Side-chain swaps in a nanobody against a nucleotidyltransferase

The target is a nucleotidyltransferase from Bacteroidota, or possibly one domain of it: MEPNALIIQKIKTFFLDKPVKKVYVFGSFARGEANENSDIDLYLELDYQQNTGLAFYGWFEQLKELLHVDVDLVTTNSASPYLKPFIEKDKRLVYERLS

Its site comprises two helical stretches and nearby loops, mixing charged and hydrophobic side chains. The binder is a 120-residue nanobody that starts as: EVQLVESGGGLVQAGGSLRLSCAASGFTSDYTITYWYRQAPGKEREWVAAISTRGRTLYADSVKGRFTISRDNSKNTVYLQMNSLKPEDTAVYYCNVEELFRGGRVEEYWGQGTQVTVSS

All complexes here are modelled, and the outcomes are predictions drawn from them, not measurements. Numbering is sequential along each chain, not an antibody scheme, and residues are the binder's unless marked as the target's. Each candidate is built from, and compared with, the best design so far.

1. How do p.Arg56Tyr and p.Leu58Phe affect complex formation? It is predicted to be strongly disfavoured. In CDR2, Arg56 originally forms a salt bridge with target Asp17 and touches target Leu16, while Leu58 rests against target Lys12, Thr13 and Leu16. The candidate cannot be placed reliably, perhaps because of the lost charge or the added rings.

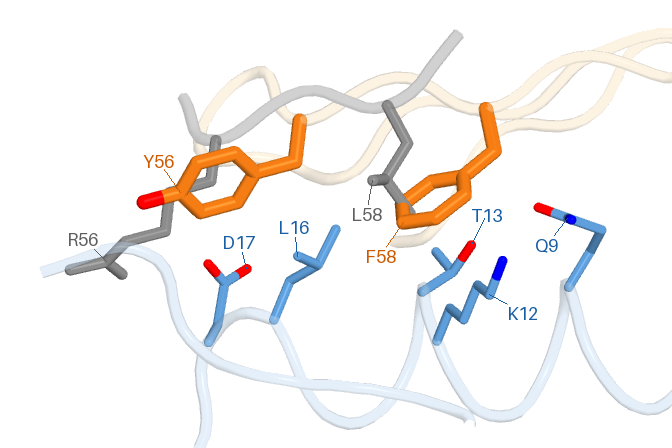
p.Arg56Tyr and p.Leu58Phe near target Lys12, Thr13, Leu16 and Asp17, with old side chains gray, new ones orange and target residues blue. These views use one predicted model apiece and draw its polar contacts as dashes; the discussion ignores those that don't recur across predictions.

2. How does a candidate with p.Arg54Lys and p.Val106Trp compare? It probably underperforms by far. Arg54 in CDR2 had lain against target Asp17, and Val106 in CDR3 against target Gln62, Glu65 and Leu66. Tryptophan may be too large for that helical surface, but no dependable arrangement emerges to show it.

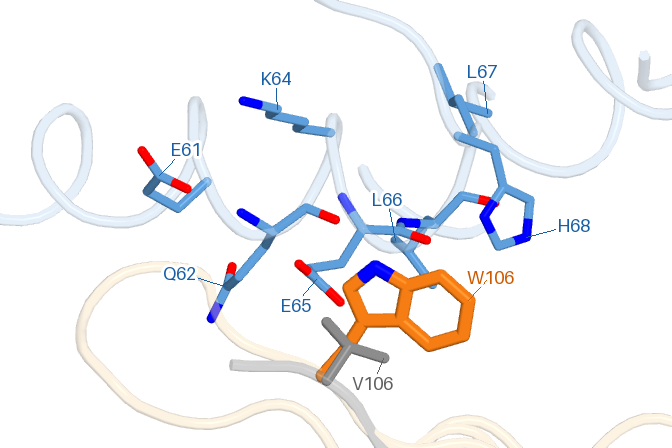
p.Val106Trp, overlaid on the earlier pose, near target Gln62, Glu65 and Leu66.

3. What do p.Leu58Ser and p.Gly104Ala do to affinity? They sharply lower predicted affinity. Serine lacks the hydrophobic bulk that Leu58 lays on target Lys12, Thr13 and Leu16, and alanine may restrict CDR3 where Gly104 skims the target. Both are inferences, since the candidate's placement is uncertain.

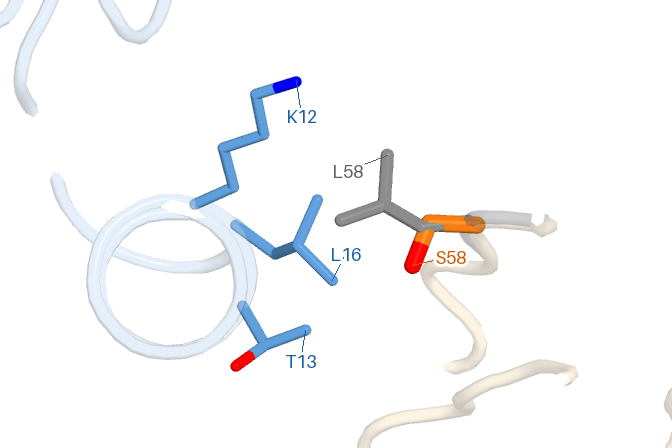
p.Leu58Ser, overlaid on the earlier pose, near target Lys12, Thr13 and Leu16.

4. What is the verdict on p.Arg54Tyr and p.Glu98Asp? Favourable: predicted binding goes up, and both swaps are kept. Tyr54 leans on target Asp17 as arginine did. In CDR3, the shorter Asp98 retains the salt bridge to target Lys10 and the contact with target Leu66. Framework Trp47 newly meets target Met1, but the contacts at the swapped positions do not explain the gain.

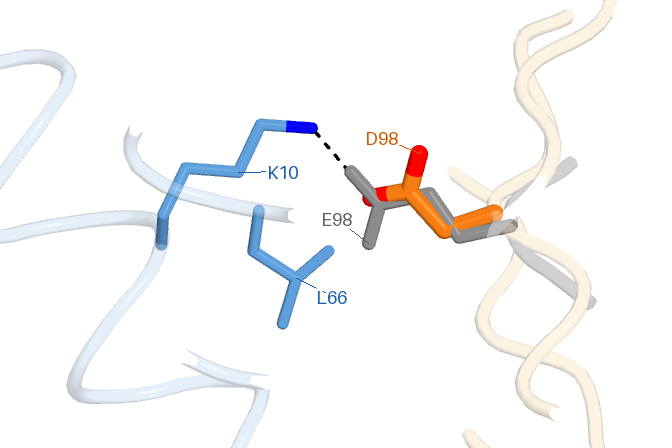
p.Glu98Asp beside target Lys10 and Leu66.

5. Are p.Ile33Leu and p.Leu100Ile likely to hurt the interaction? No, they are predicted to help, and both carry forward. Position 33 in CDR1 still touches target Thr13, and position 100 in CDR3 target Phe14 and Gln62. Ser52 gains contact with target Leu16 and Glu108 a salt bridge to target Lys10, while Tyr35 loses its hydrogen bond to target Thr13. Different branching at equal size may improve the fit.

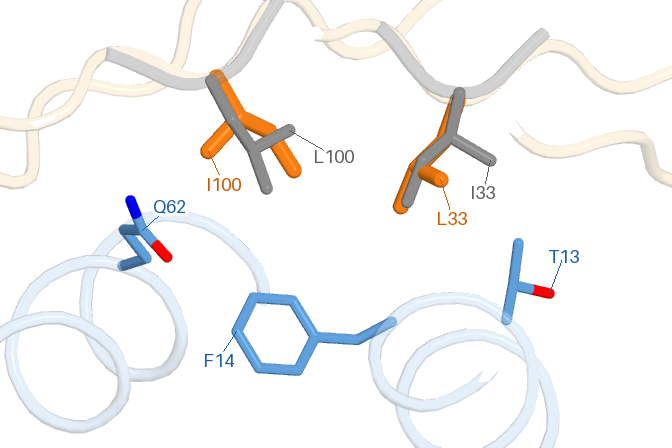
p.Ile33Leu and p.Leu100Ile with target Thr13, Phe14 and Gln62.

6. What happens to complex formation with p.Arg56Glu and p.Gly103Phe? It is predicted to be heavily disfavoured. Glu56 still touches target Leu16 but may repel nearby target Asp17. Phe103 in CDR3, like glycine, only grazes target Glu61. The recently gained Ser52 and Glu108 contacts disappear, and Leu58 leaves target Thr13.

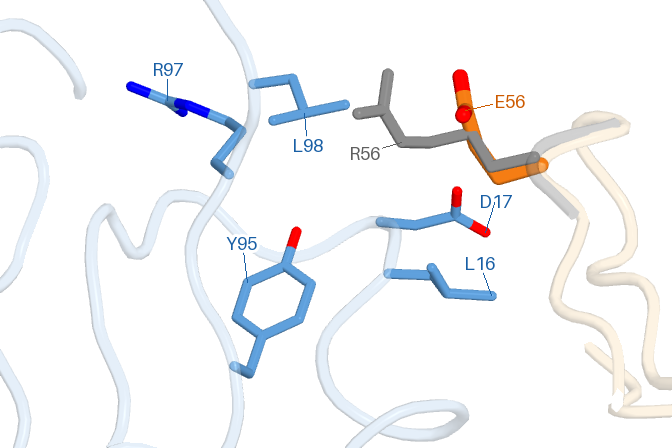
p.Arg56Glu near target Leu16 and Asp17.

7. How does the binder fare with p.Gly103Leu and p.Gly104Asn? It probably falls far short of the best design so far. Both glycines had only brushed the target. Asn104 now rests on target Gly58 and Glu61, while Leu103 finds no lasting partner. The loop may need glycine's backbone freedom more than extra contact.

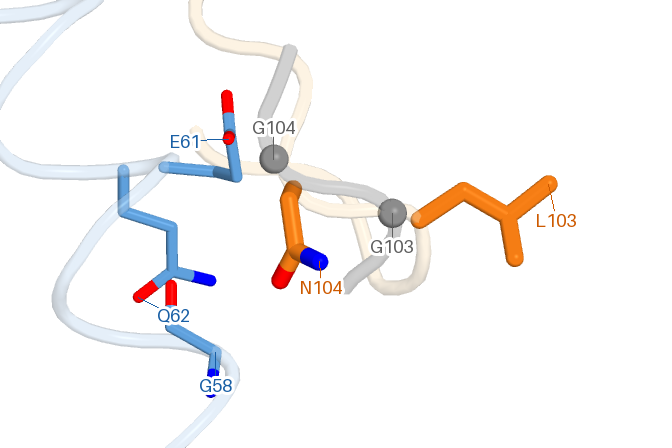
p.Gly103Leu and p.Gly104Asn near target Gly58, Glu61 and Gln62.

8. What do p.Thr53Asn and p.Phe101Asp do to affinity? Nothing meaningful: predicted affinity holds steady, and neither is kept. Position 53 in CDR2 goes from a faint touch to a backbone hydrogen bond with target Asp17, and Tyr35 gains contact with target Lys10. Position 101 in CDR3 keeps its backbone bond to target Gln62. Such bonds need no particular side chain, which may explain the tolerance.

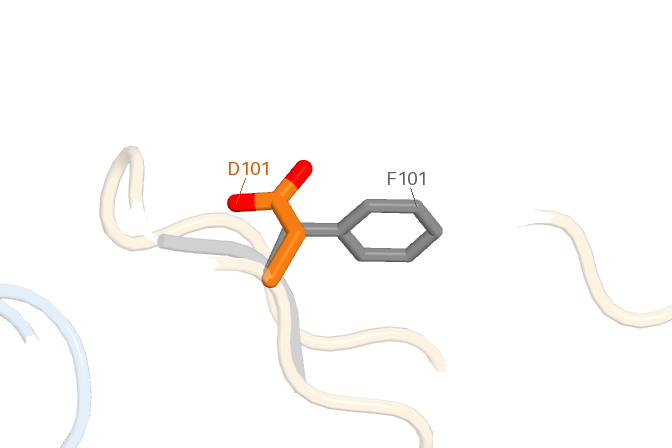
p.Phe101Asp, with no target residue close enough to draw.

9. How should p.Tyr31Arg, p.Ser52Asn and p.Gly103Ala be judged? Unfavourably: predicted binding drops steeply. Tyr31 in CDR1 and Ser52 in CDR2 had both hydrogen-bonded to target Asp17, with Gly103 skirting target Glu61. Disturbing those bonds or stiffening CDR3 could be responsible, but the modelled complex is too uncertain to say.

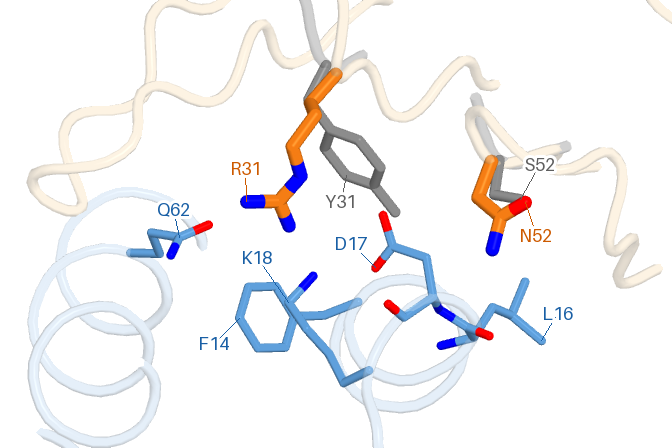
p.Tyr31Arg and p.Ser52Asn near target Leu16, Asp17 and Lys18.

10. Would p.Ser52Lys, p.Tyr54Phe and p.Asp98Val hurt the interaction? Yes, they are predicted to hurt it badly. Ser52 and Tyr54 had both met target Asp17, and Asp98 had paired with target Lys10. No trustworthy pose remains. Lysine may crowd the space that serine occupies, and valine cannot form a salt bridge.

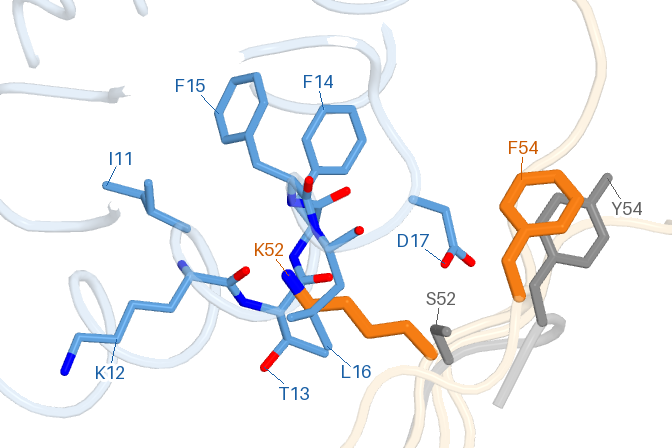
p.Ser52Lys and p.Tyr54Phe, overlaid on the earlier pose, near target Thr13, Leu16 and Asp17.

11. How does complex formation respond to p.Tyr54Arg and p.Leu58Ala? It is predicted to be much less favoured. The restored Arg54 still lies against target Asp17, but Ala58 holds none of leucine's contacts with target Lys12, Thr13 and Leu16, and Ser52 slips off target Leu16. Lost packing is a plausible cause, though neither swap is tested alone.

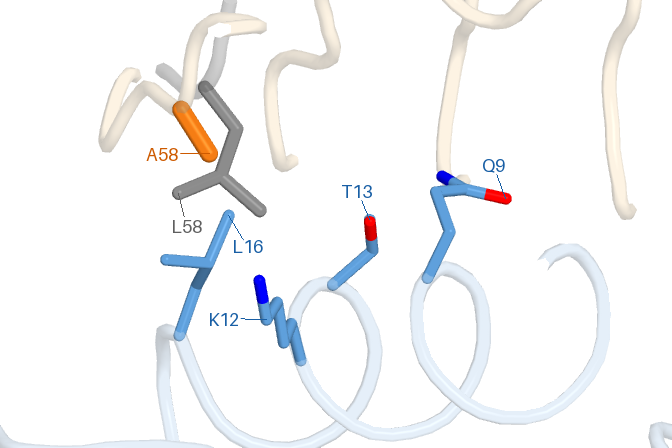
p.Leu58Ala beside target Lys12, Thr13 and Leu16.

12. How does a candidate with p.Arg56Ile and p.Leu58Ala measure up? It probably does far worse. Both original side chains cover target Leu16, so shortening them may leave that hydrophobic spot exposed. The new contacts cannot be read with confidence.

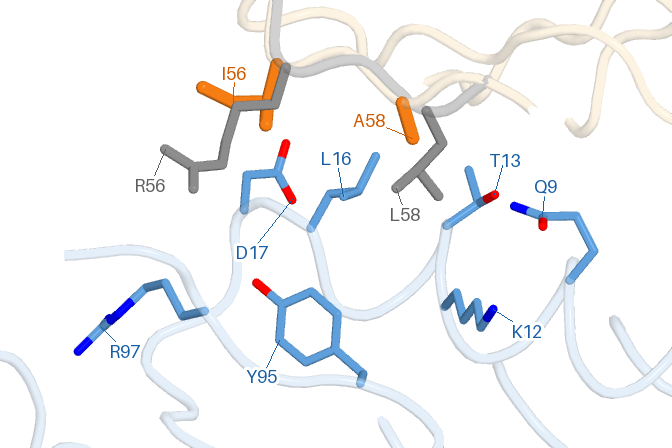
p.Arg56Ile and p.Leu58Ala near target Lys12, Thr13, Leu16 and Asp17.

13. What do p.Tyr31Glu, p.Thr57Trp and p.Asn96Glu do to affinity? They raise predicted affinity, and all three are kept. Position 31 trades its contacts with target Asp17 for a salt bridge to target Lys18. In CDR3, Glu96 turns a glancing contact with target Lys10 into another salt bridge. Trp57 in CDR2, like threonine, hardly reaches target Leu16. Leu33, Tyr35 and Tyr37 gain contacts with target Phe14, Lys10 and Met1, respectively. Pairing acids with lysines plausibly helps, although no swap is isolated.

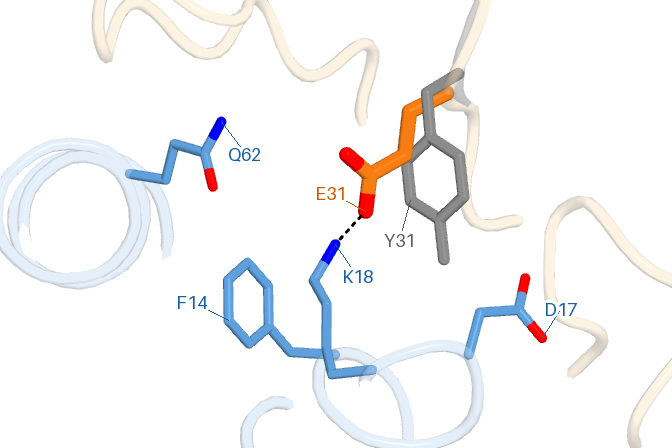
p.Tyr31Glu near target Asp17 and Lys18.

14. What verdict do p.Ser52Asn, p.Asp98Ile and p.Ile100Val receive? Unfavourable: predicted binding goes far down. These positions had engaged the target's Leu16 and Asp17, Lys10 and Leu66, and Phe14 and Gln62, respectively. The binder now sits differently, and they meet target Phe86, Tyr82 and Leu83. Altering three anchors together may undo the original fit.

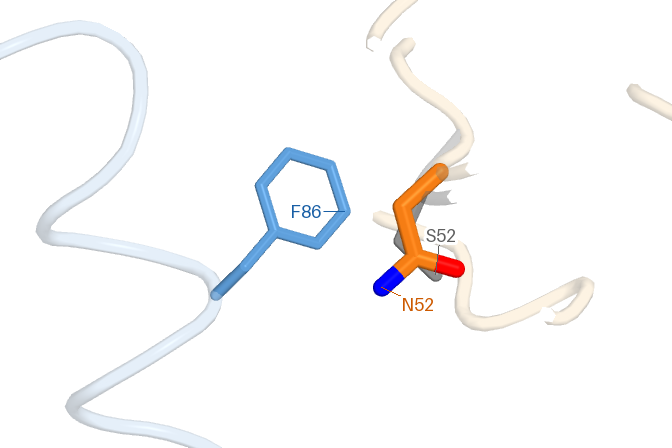
p.Ser52Asn near target Phe86, with the old binder overlaid on the new pose.

15. Are p.Gly103Arg, p.Val106Arg and p.Glu108Trp likely to harm the interaction? Yes, severe harm is predicted. Arg106 touches target Glu65 and Leu66 and bonds to the former's backbone, but loses valine's contact with target Gln62. Trp108 rests on target His68, which glutamate only grazed, and Arg103 remains peripheral. Although Arg56 gains a bond to target Leu16's backbone, Thr53 and Tyr54 lose their backbone bonds to target Asp17, and Tyr37 leaves target Met1. A bulkier CDR3 may unsettle distant contacts.

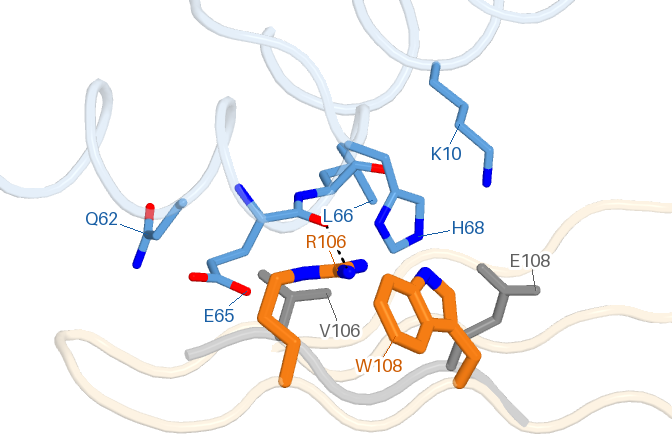
p.Val106Arg and p.Glu108Trp near target Glu65, Leu66 and His68.

16. What effect do p.Thr53Leu and p.Gly104Ser have on complex formation? It is predicted to be disfavoured. Leu53 keeps the backbone bond to target Asp17, and Ser104 settles against target Glu61, which glycine only brushed. These contacts do not explain the decline, though reduced loop flexibility might.

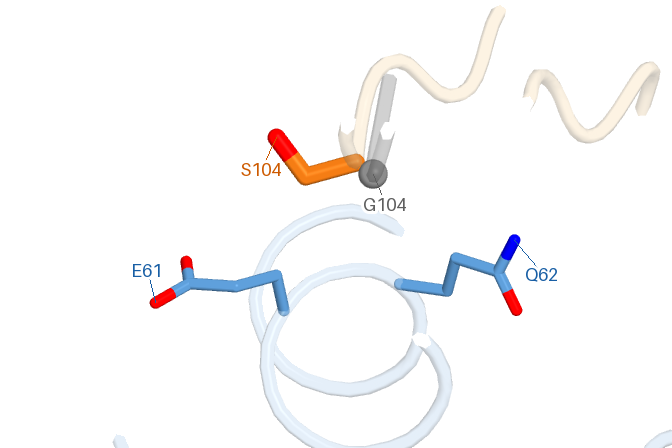
p.Gly104Ser beside target Glu61 and Gln62.

The best design overall is candidate 13, predicted to bind far better than the start, with a confidently modelled interface. It carries p.Tyr31Glu, p.Ile33Leu, p.Arg54Tyr, p.Thr57Trp, p.Asn96Glu, p.Glu98Asp and p.Leu100Ile: EVQLVESGGGLVQAGGSLRLSCAASGFTSDETLTYWYRQAPGKEREWVAAISTYGRWLYADSVKGRFTISRDNSKNTVYLQMNSLKPEDTAVYYCEVDEIFRGGRVEEYWGQGTQVTVSS

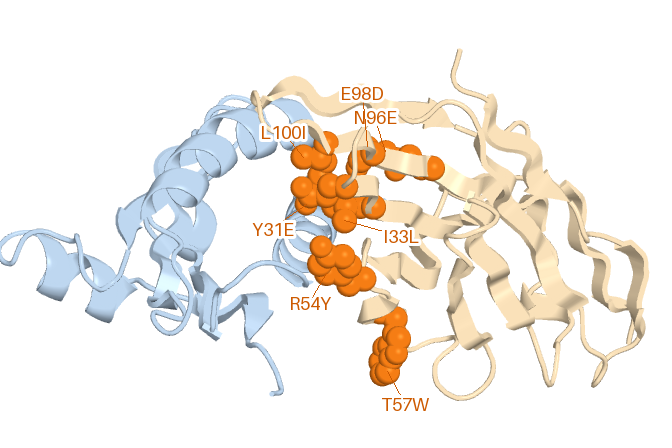
The whole final complex, with the target pale blue, the binder pale orange and side chains that differ from the start as orange spheres.

The predictions favour acids facing the target's lysines: Glu31 for target Lys18, and Glu96 and Asp98 for target Lys10. They also favour medium-sized aliphatic side chains on the helices: Leu33 and Ile100 around target Phe14, Leu58 on target Lys12 and Leu16, and Val106 by target Leu66. Target Asp17 is best served by a small hydrogen-bonding Ser52, a positive Arg56, the backbone at 53 and 54, and packing from Tyr54. Tyr35, Tyr37 and Trp47 add aromatic contacts near the target's N-terminus, though they are never varied.

Because swaps always come in groups, blame for any one is tentative. Still, the predictions argue against replacing Leu58 or Arg56, enlarging Ser52 or Val106, removing the charge at 98, or giving side chains to Gly103 and Gly104.